# Antibody variants against a universal stress protein

The binder, an antibody Fv, covers a surface of helices, strands and loops on a universal stress protein from Intrasporangiaceae, possibly a single domain of it. All structures and binding effects here are computed estimates that experiments would have to confirm.

Target sequence: MIITSPSPPQTPSVRPVAPPEVVAGIVNDGSAAVVAQAAVRLARELGGRVRFVQVLPDGLDDHERADAEAATFGAALRALHGRPRVQATFEAPPGDARELLVRRSRLAMALVVGQDKPGEGAQHGVAAYCQANSGCRVLVVPAPDGR

Starting Fv: VH: DVQLQESGPSLVKPSQTLSLTCSVTGDSITGTDWSWIRKFPGNRLEYMGYVSAVGGTVYNPSLKSRISITRDTSKNQYYLDLNSVTTEDTATYYCANWFGFYWGQGTLVTVSA VL: DIVLTQSPATLSVTPGNSVSLSCRASQSVNINLHWYQQKSHESPRLLIKAASILNSGIPSRFSGSGSGTDFTLSINSVETEDFGMYFCQQLLGQPWTFGGGTKLEIK

Folding the sequences together gives this model.
Amino acid sequence: MIITSPSPPQTPSVRPVAPPEVVAGIVNDGSAAVVAQAAVRLARELGGRVRFVQVLPDGLDDHERADAEAATFGAALRALHGRPRVQATFEAPPGDARELLVRRSRLAMALVVGQDKPGEGAQHGVAAYCQANSGCRVLVVPAPDGR
Amino acid sequence: DVQLQESGPSLVKPSQTLSLTCSVTGDSITGTDWSWIRKFPGNRLEYMGYVSAVGGTVYNPSLKSRISITRDTSKNQYYLDLNSVTTEDTATYYCANWFGFYWGQGTLVTVSA
Amino acid sequence: DIVLTQSPATLSVTPGNSVSLSCRASQSVNINLHWYQQKSHESPRLLIKAASILNSGIPSRFSGSGSGTDFTLSINSVETEDFGMYFCQQLLGQPWTFGGGTKLEIK
Repeated sequence: MIITSPSPPQTPSVRPVAPPEVVAGIVNDGSAAVVAQAAVRLARELGGRVRFVQVLPDGLDDHERADAEAATFGAALRALHGRPRVQATFEAPPGDARELLVRRSRLAMALVVGQDKPGEGAQHGVAAYCQANSGCRVLVVPAPDGR
Repeated sequence: DVQLQESGPSLVKPSQTLSLTCSVTGDSITGTDWSWIRKFPGNRLEYMGYVSAVGGTVYNPSLKSRISITRDTSKNQYYLDLNSVTTEDTATYYCANWFGFYWGQGTLVTVSA
Repeated sequence: DIVLTQSPATLSVTPGNSVSLSCRASQSVNINLHWYQQKSHESPRLLIKAASILNSGIPSRFSGSGSGTDFTLSINSVETEDFGMYFCQQLLGQPWTFGGGTKLEIK
């Protein structure tokens, strides 16, 4: 899967023609599948596309990082399966993925993220950060039952 | 597939609480955010608020002291309570999903003595 | 609140002619704008989502354009079933707001 996200310059005289975009912040923490599925469903309903942004937990070694990236790519691919009209891109940014999510949200219709874990939401939670800073509506997806 | 249906009284007296139910079929109310919207006589639409997929609420500040939106996930229903109503609250009340793809048929609620 | 100003308030048109309806936002809403049609005694019907995307089942004579603060709904070759109220709604700034509407009536 190709991971690119060009940001072409915009001029005041050019109307945007890009399809509406749903940005999804996916984390390999048991929520990636439900977040990816919600984002693809919403993009289908909007007639838009999905931009997946991987959010990595702190403290991963190289193998854990590779495993997390493979798992989040797998969740995104599985969510797109059977949905050939939903276009998507996948980003795995260096640095703070939450800041990238907020930046992408300024041109998006919706930002989809998983529910923060207990004790996490005030300082390190992706959902809390996005709700405070997003340029668009934030859909917080509940944690899956039993995972 | 998704259907929304409002239910509740059509007549409410001033100072009472207006209470409505939205029954949702064809989708789980934990899958997205769900809204209440009203239309006044004269065709003015007002977004009242929503309950989120995780149970949080966001209200129109003009109603914040009087409005409550709750849900019962086991019944797949969400609710509107509007306290201390006046005749200015007479409107057709709609439930809808947050992007407006699906709307209920609407229910007219008249507030009069 | 983000105020959406729709113009004209009323538009009388002979079927077969084309029209454009305006929605102007008091501040940028990016592309977070929907257009609805509402006929008497019916629920709003979503026509255009995300400023320019035609909703499923809506005739292709409807189109939307614009971004930021200035939006247009266009109806090419108006038909008699098109009369009614048209509303824009922004979904960026809380509280989400609707425009005051344009009444399209058949001359």

Numbering is sequential along each chain. Binder residues are marked heavy-chain or light-chain, and all others belong to the target. Each step is compared with the incumbent, the best design so far. The starting Fv has no reliably predicted binding position.

## The CDR1 loops and light-chain CDR3

Step 1 changes heavy-chain threonine 30 to arginine and light-chain leucine 92 to phenylalanine. Predicted binding is about the same. The arginine grazes Pro142, Gly146 and Arg147, and the phenylalanine rests against Arg106, but these contacts bring no evident gain. The starting design stays.

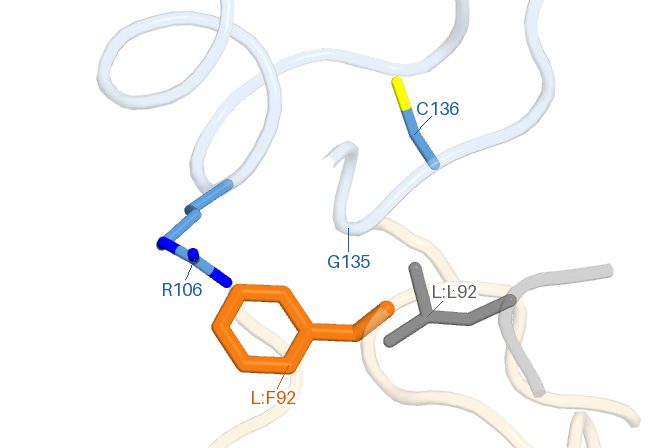
Light-chain leucine 92 to phenylalanine near Arg106 and Gly135, with the old side chain gray, the new one orange and target residues blue. Dashes in these pictures mark polar contacts in a single prediction; some don't hold up in repeat predictions, and the text doesn't count them.

Step 2 changes heavy-chain glycine 31 to asparagine and light-chain asparagine 30 to arginine, and predicted binding is much stronger. The arginine lies against Arg106 and hydrogen-bonds to the backbone of Arg106, Ala108 and Gly135, while the asparagine only brushes Arg41 and Leu139. Arginine can reach several carbonyl oxygens at once, making it the likelier contributor, although neither change is tested alone. Both are carried forward.

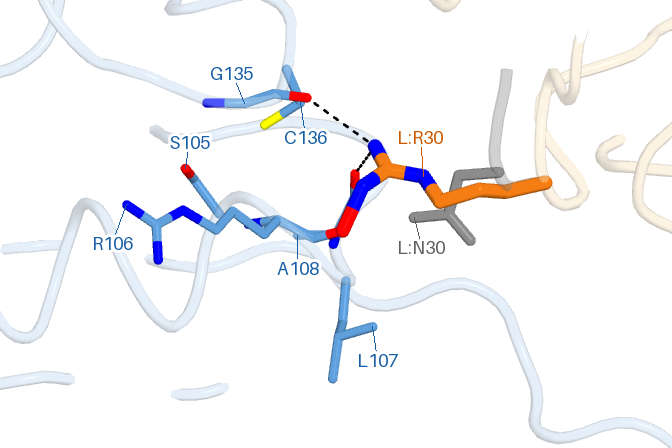
Light-chain asparagine 30 to arginine, with Arg106, Ala108 and Gly135.

## Heavy-chain CDR3 and position 33

Step 3 changes heavy-chain phenylalanine 99 to tyrosine and heavy-chain phenylalanine 101 to tryptophan. Predicted binding is far weaker. In the incumbent, both rings cover Leu42 and Leu46, the first also reaching Met109 and Ala110, the second Glu45. The variant cannot be placed reliably, perhaps because this largely nonpolar patch accommodates a hydroxyl at 99 or a larger ring at 101 poorly.

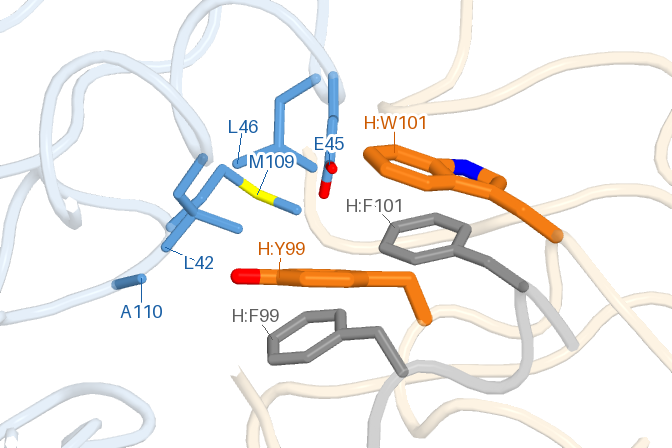
Heavy-chain phenylalanine 99 to tyrosine and phenylalanine 101 to tryptophan, near Leu42, Glu45 and Leu46.

Step 4, heavy-chain aspartate 33 to proline with heavy-chain phenylalanine 101 to glutamate, makes predicted binding much weaker. No dependable model of the complex emerges. Proline cannot keep the aspartate's salt bridge to Arg137, and glutamate would bring negative charge beside two leucines and Glu45. Either could account for the loss.

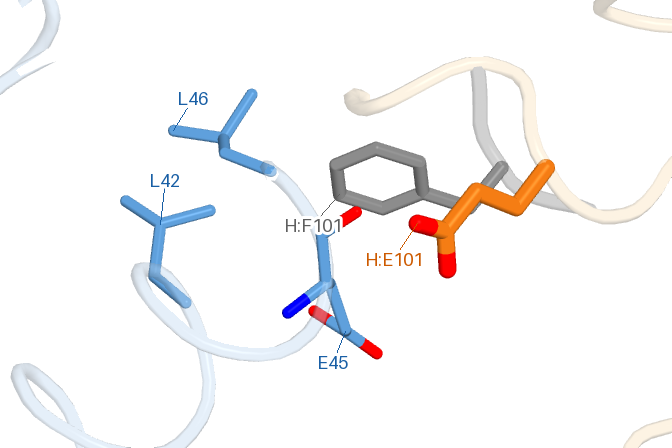
Heavy-chain phenylalanine 101 to glutamate, overlaid on the earlier design's pose beside Leu42, Glu45 and Leu46.

Step 5 combines heavy-chain aspartate 33 to isoleucine with heavy-chain phenylalanine 99 to tyrosine. Predicted binding is again far weaker, and the placement is uncertain. Isoleucine has no charge to offer Arg137, and tyrosine would again add a hydroxyl to the nonpolar patch. Both are plausible causes, and the pairing cannot separate them.

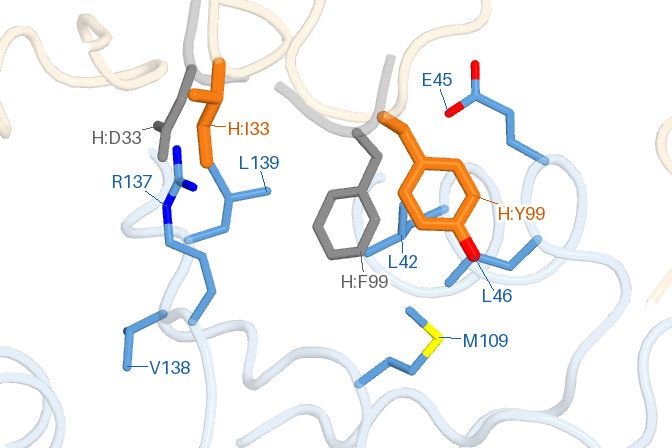
Heavy-chain aspartate 33 to isoleucine and phenylalanine 99 to tyrosine, overlaid on the earlier pose near Arg137, Leu42 and Leu46.

## The light-chain face and adjoining heavy-chain positions

In step 6, light-chain arginine 30 to lysine and light-chain lysine 49 to threonine give much weaker predicted binding. The model no longer settles on a position. Lysine keeps the charge at 30 but probably cannot reproduce arginine's spread of backbone hydrogen bonds. Threonine may be too short to replace the framework lysine, which lies along Glu45 and Leu46 and hydrogen-bonds to the Glu45 backbone.

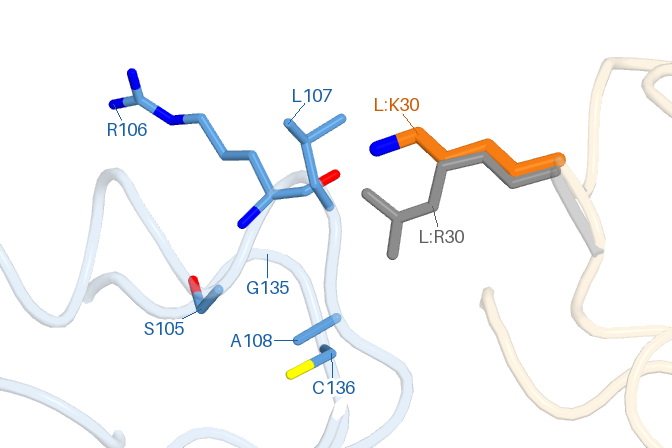
Light-chain arginine 30 to lysine, overlaid on the earlier pose near Arg106, Ala108 and Gly135.

Step 7 changes heavy-chain asparagine 31 to threonine and light-chain leucine 92 to tyrosine. Predicted binding is far weaker. Threonine brushes Arg41 and Leu139 just as asparagine does, and tyrosine loses only a faint touch on Gly135. These contacts do not explain so large a drop.

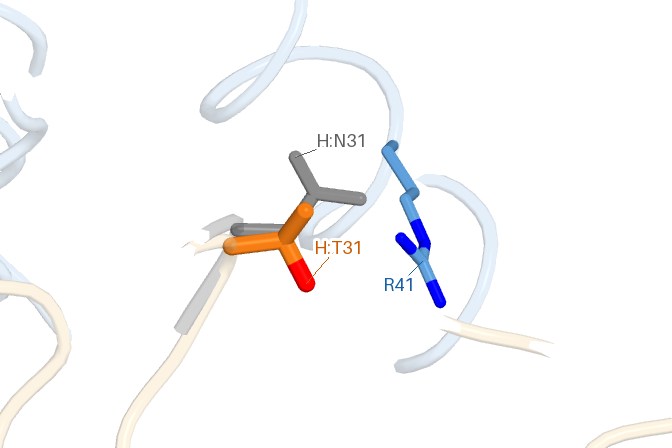
Heavy-chain asparagine 31 to threonine, beside Arg41.

Step 8 changes light-chain arginine 30 to leucine and light-chain isoleucine 53 to threonine. The result is much weaker predicted binding, with no trustworthy placement. Leucine's side chain cannot donate hydrogen bonds to the target backbone, and threonine offers Pro20 less nonpolar surface than isoleucine does. Like step 6, this is consistent with a need for the arginine without proving it.

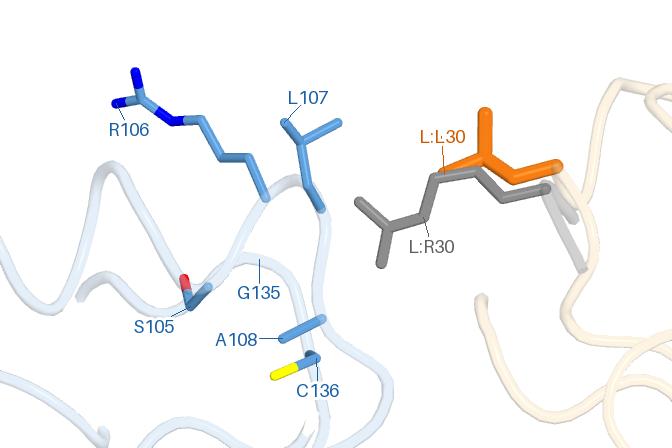
Light-chain arginine 30 to leucine, overlaid on the earlier pose near Arg106, Ala108 and Gly135.

Step 9 pairs heavy-chain tyrosine 102 to tryptophan with light-chain alanine 50 to leucine, and predicted binding is far weaker. In the incumbent, the tyrosine just reaches Glu45 and the alanine sits against Pro20. The variant's position is unresolved. Both replacements are larger, so crowding is a possible cause, particularly where the alanine's methyl already meets the target.

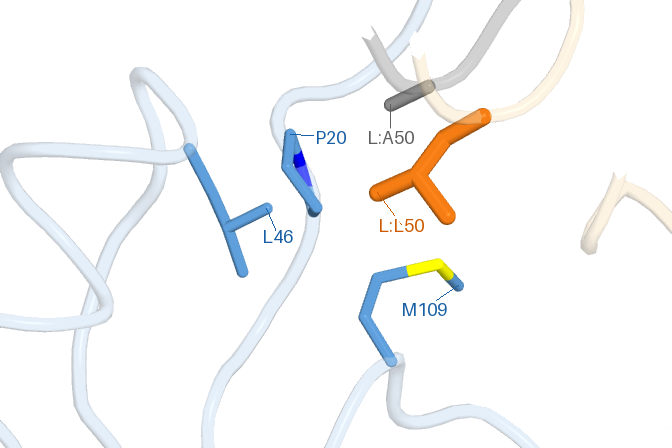
Light-chain alanine 50 to leucine, with Pro20, Leu46 and Met109.

Step 10 changes light-chain histidine 34 to glutamine and light-chain leucine 92 to isoleucine. Predicted binding becomes much weaker. Glutamine loses the histidine's slight contact with Leu46 and Met109, while isoleucine still grazes Gly135. Elsewhere, heavy-chain Trp98 gains a backbone hydrogen bond to Arg137, but heavy-chain Phe101 leaves Leu42. Disturbed packing on the leucines may contribute. The step 2 design remains the incumbent.

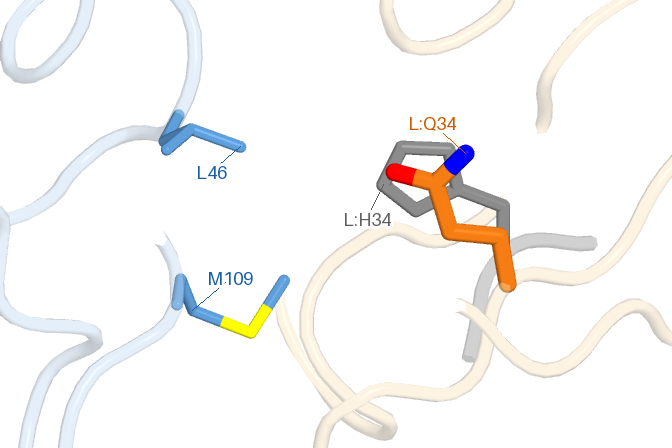
Light-chain histidine 34 to glutamine, near Leu46 and Met109.

## Around Arg137, Arg41 and Pro142

Step 11 changes heavy-chain tryptophan 98 to aspartate and light-chain tryptophan 96 to lysine. Predicted binding is stronger. Both tryptophans previously lay against Arg137, the heavy-chain one also covering Leu42 and Leu139. Aspartate keeps contact with Arg137 and adds a salt bridge and a backbone hydrogen bond, whereas lysine puts a potentially repulsive positive charge nearby.

Heavy-chain Phe99 trades Leu46 and Met109 for Arg137, heavy-chain Tyr50 leaves Arg137, and heavy-chain Tyr102 gains a hydrogen bond to Glu45. The benefit could come from charge pairing or from less bulk around the arginine. Both changes enter the incumbent.

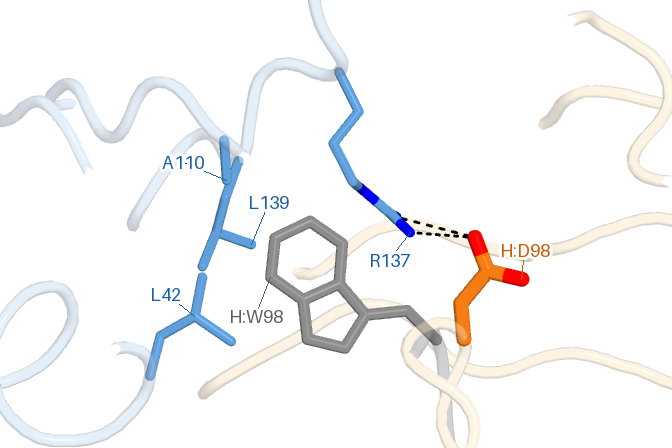
Heavy-chain tryptophan 98 to aspartate, with Arg137, Leu42 and Leu139.

Step 12, heavy-chain aspartate 27 to glutamate with heavy-chain threonine 30 to methionine, leaves predicted binding essentially unchanged. Either acid forms a salt bridge with Arg41. Methionine makes fuller contact with Pro142, and heavy-chain Asn31 settles against Arg41, but the extra packing brings no clear benefit. Neither change is kept.

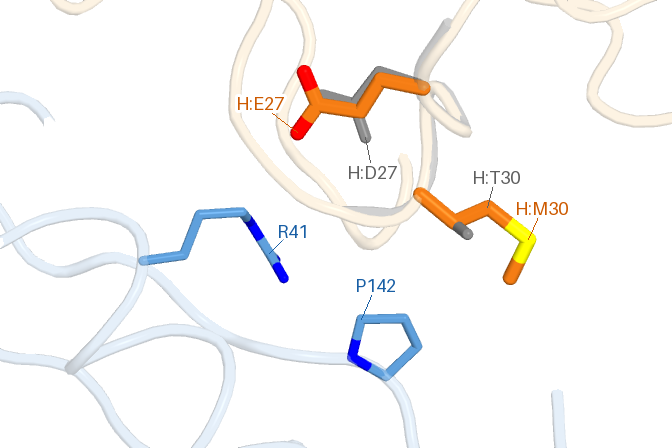
Heavy-chain aspartate 27 to glutamate and threonine 30 to methionine, beside Arg41 and Pro142.

Step 13 changes heavy-chain threonine 32 to leucine and heavy-chain alanine 53 to valine. Predicted binding is weaker. The smaller residues only skim the region around Leu139, while their replacements rest against Arg41 and Pro142, respectively. Heavy-chain Tyr50 regains Arg137 and heavy-chain Phe99 gains Leu139, but the latter loses Ala110 and heavy-chain Asp98 loses its backbone hydrogen bond. Added bulk at the edge may shift the central loop.

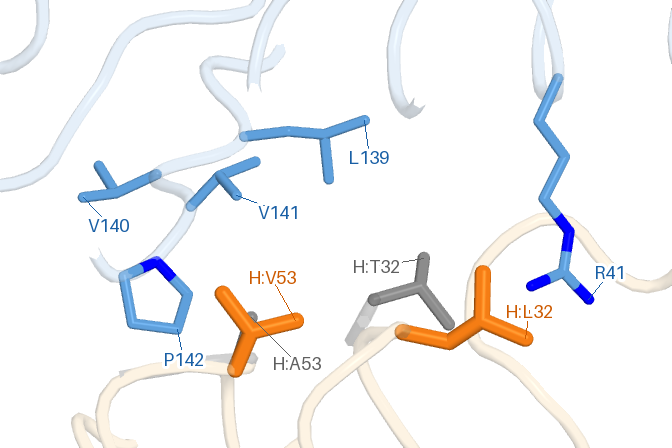
Heavy-chain threonine 32 to leucine and alanine 53 to valine, near Arg41, Leu139 and Pro142.

Step 14 returns heavy-chain aspartate 98 to tryptophan and changes light-chain lysine 96 to threonine. Predicted binding holds about level, so the incumbent stays. Tryptophan lies against Arg137 without the aspartate's polar bonds, and threonine removes the nearby positive charge but makes no lasting contact. Heavy-chain Tyr50 now packs against Arg137 and hydrogen-bonds to it, and light-chain Arg30 recovers its bond to the Ala108 backbone. These gains may offset the lost salt bridge.

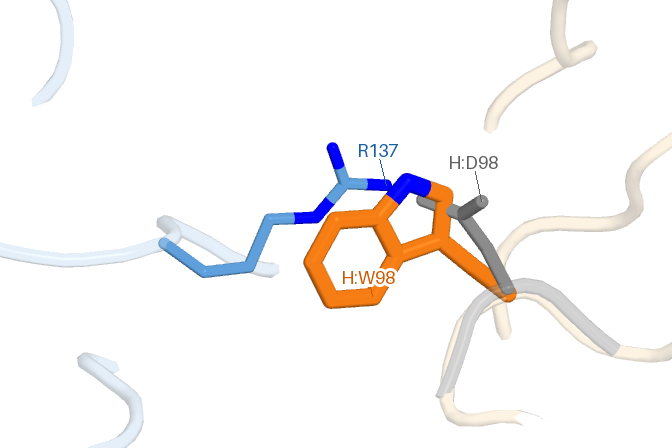
Heavy-chain aspartate 98 to tryptophan, beside Arg137.

Step 15 changes heavy-chain phenylalanine 99 to tryptophan and light-chain lysine 96 to leucine, with no appreciable change in predicted binding. The larger ring keeps Leu42, Ala110 and Arg137. Leucine removes the positive charge and just touches Arg137, while light-chain Arg30 stops packing against Arg106. The pair is not kept. With step 14, it suggests that removing light-chain Trp96 may matter more than introducing lysine.

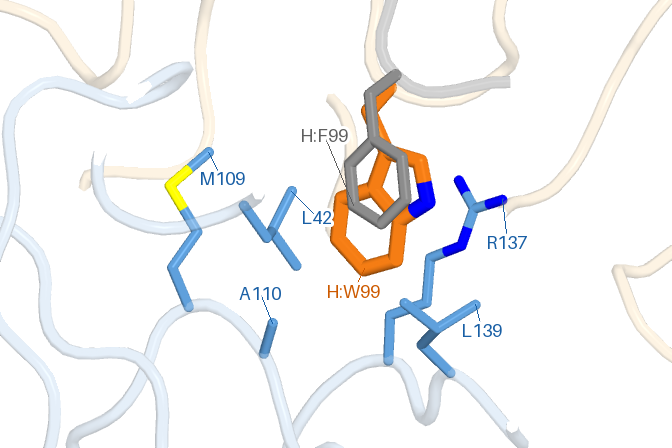
Heavy-chain phenylalanine 99 to tryptophan, with Leu42, Ala110 and Arg137.

## The interface as a whole

The best design is that of step 11, carrying heavy-chain Asn31 and Asp98 and light-chain Arg30 and Lys96. Its predicted binding is much stronger than the start's, and its interface is modelled with confidence.

Final Fv: VH: DVQLQESGPSLVKPSQTLSLTCSVTGDSITNTDWSWIRKFPGNRLEYMGYVSAVGGTVYNPSLKSRISITRDTSKNQYYLDLNSVTTEDTATYYCANDFGFYWGQGTLVTVSA VL: DIVLTQSPATLSVTPGNSVSLSCRASQSVRINLHWYQQKSHESPRLLIKAASILNSGIPSRFSGSGSGTDFTLSINSVETEDFGMYFCQQLLGQPKTFGGGTKLEIK

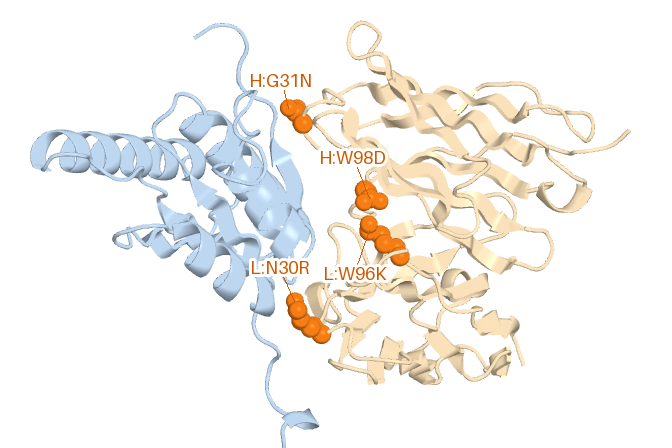
The final complex, with the target pale blue, the binder pale orange and side chains that differ from the start as orange spheres.

The predictions favor arginine at light-chain 30 for the backbone at Arg106 and Gly135, and nonpolar rings at heavy-chain 99 and 101 for the patch around Leu42, Leu46 and Ala110. They favor acids at heavy-chain 33 for Arg137 and heavy-chain 27 for Arg41. Aspartate at heavy-chain 98 also suits Arg137, though tryptophan does about as well when paired with light-chain Thr96.

The favored design also keeps light-chain Lys49 and heavy-chain Tyr102 at Glu45, light-chain Ile31, Ala50 and Ile53 around Pro20, and heavy-chain Val54 against Val140 and Pro142.

The predictions argue against tyrosine at heavy-chain 99, glutamate or tryptophan at heavy-chain 101, and extra bulk at light-chain 50 or heavy-chain 32 and 53. Replacing heavy-chain Asp33 or light-chain Arg30 is similarly disfavored. Because every step makes two changes, each of these preferences is an inference from pairs.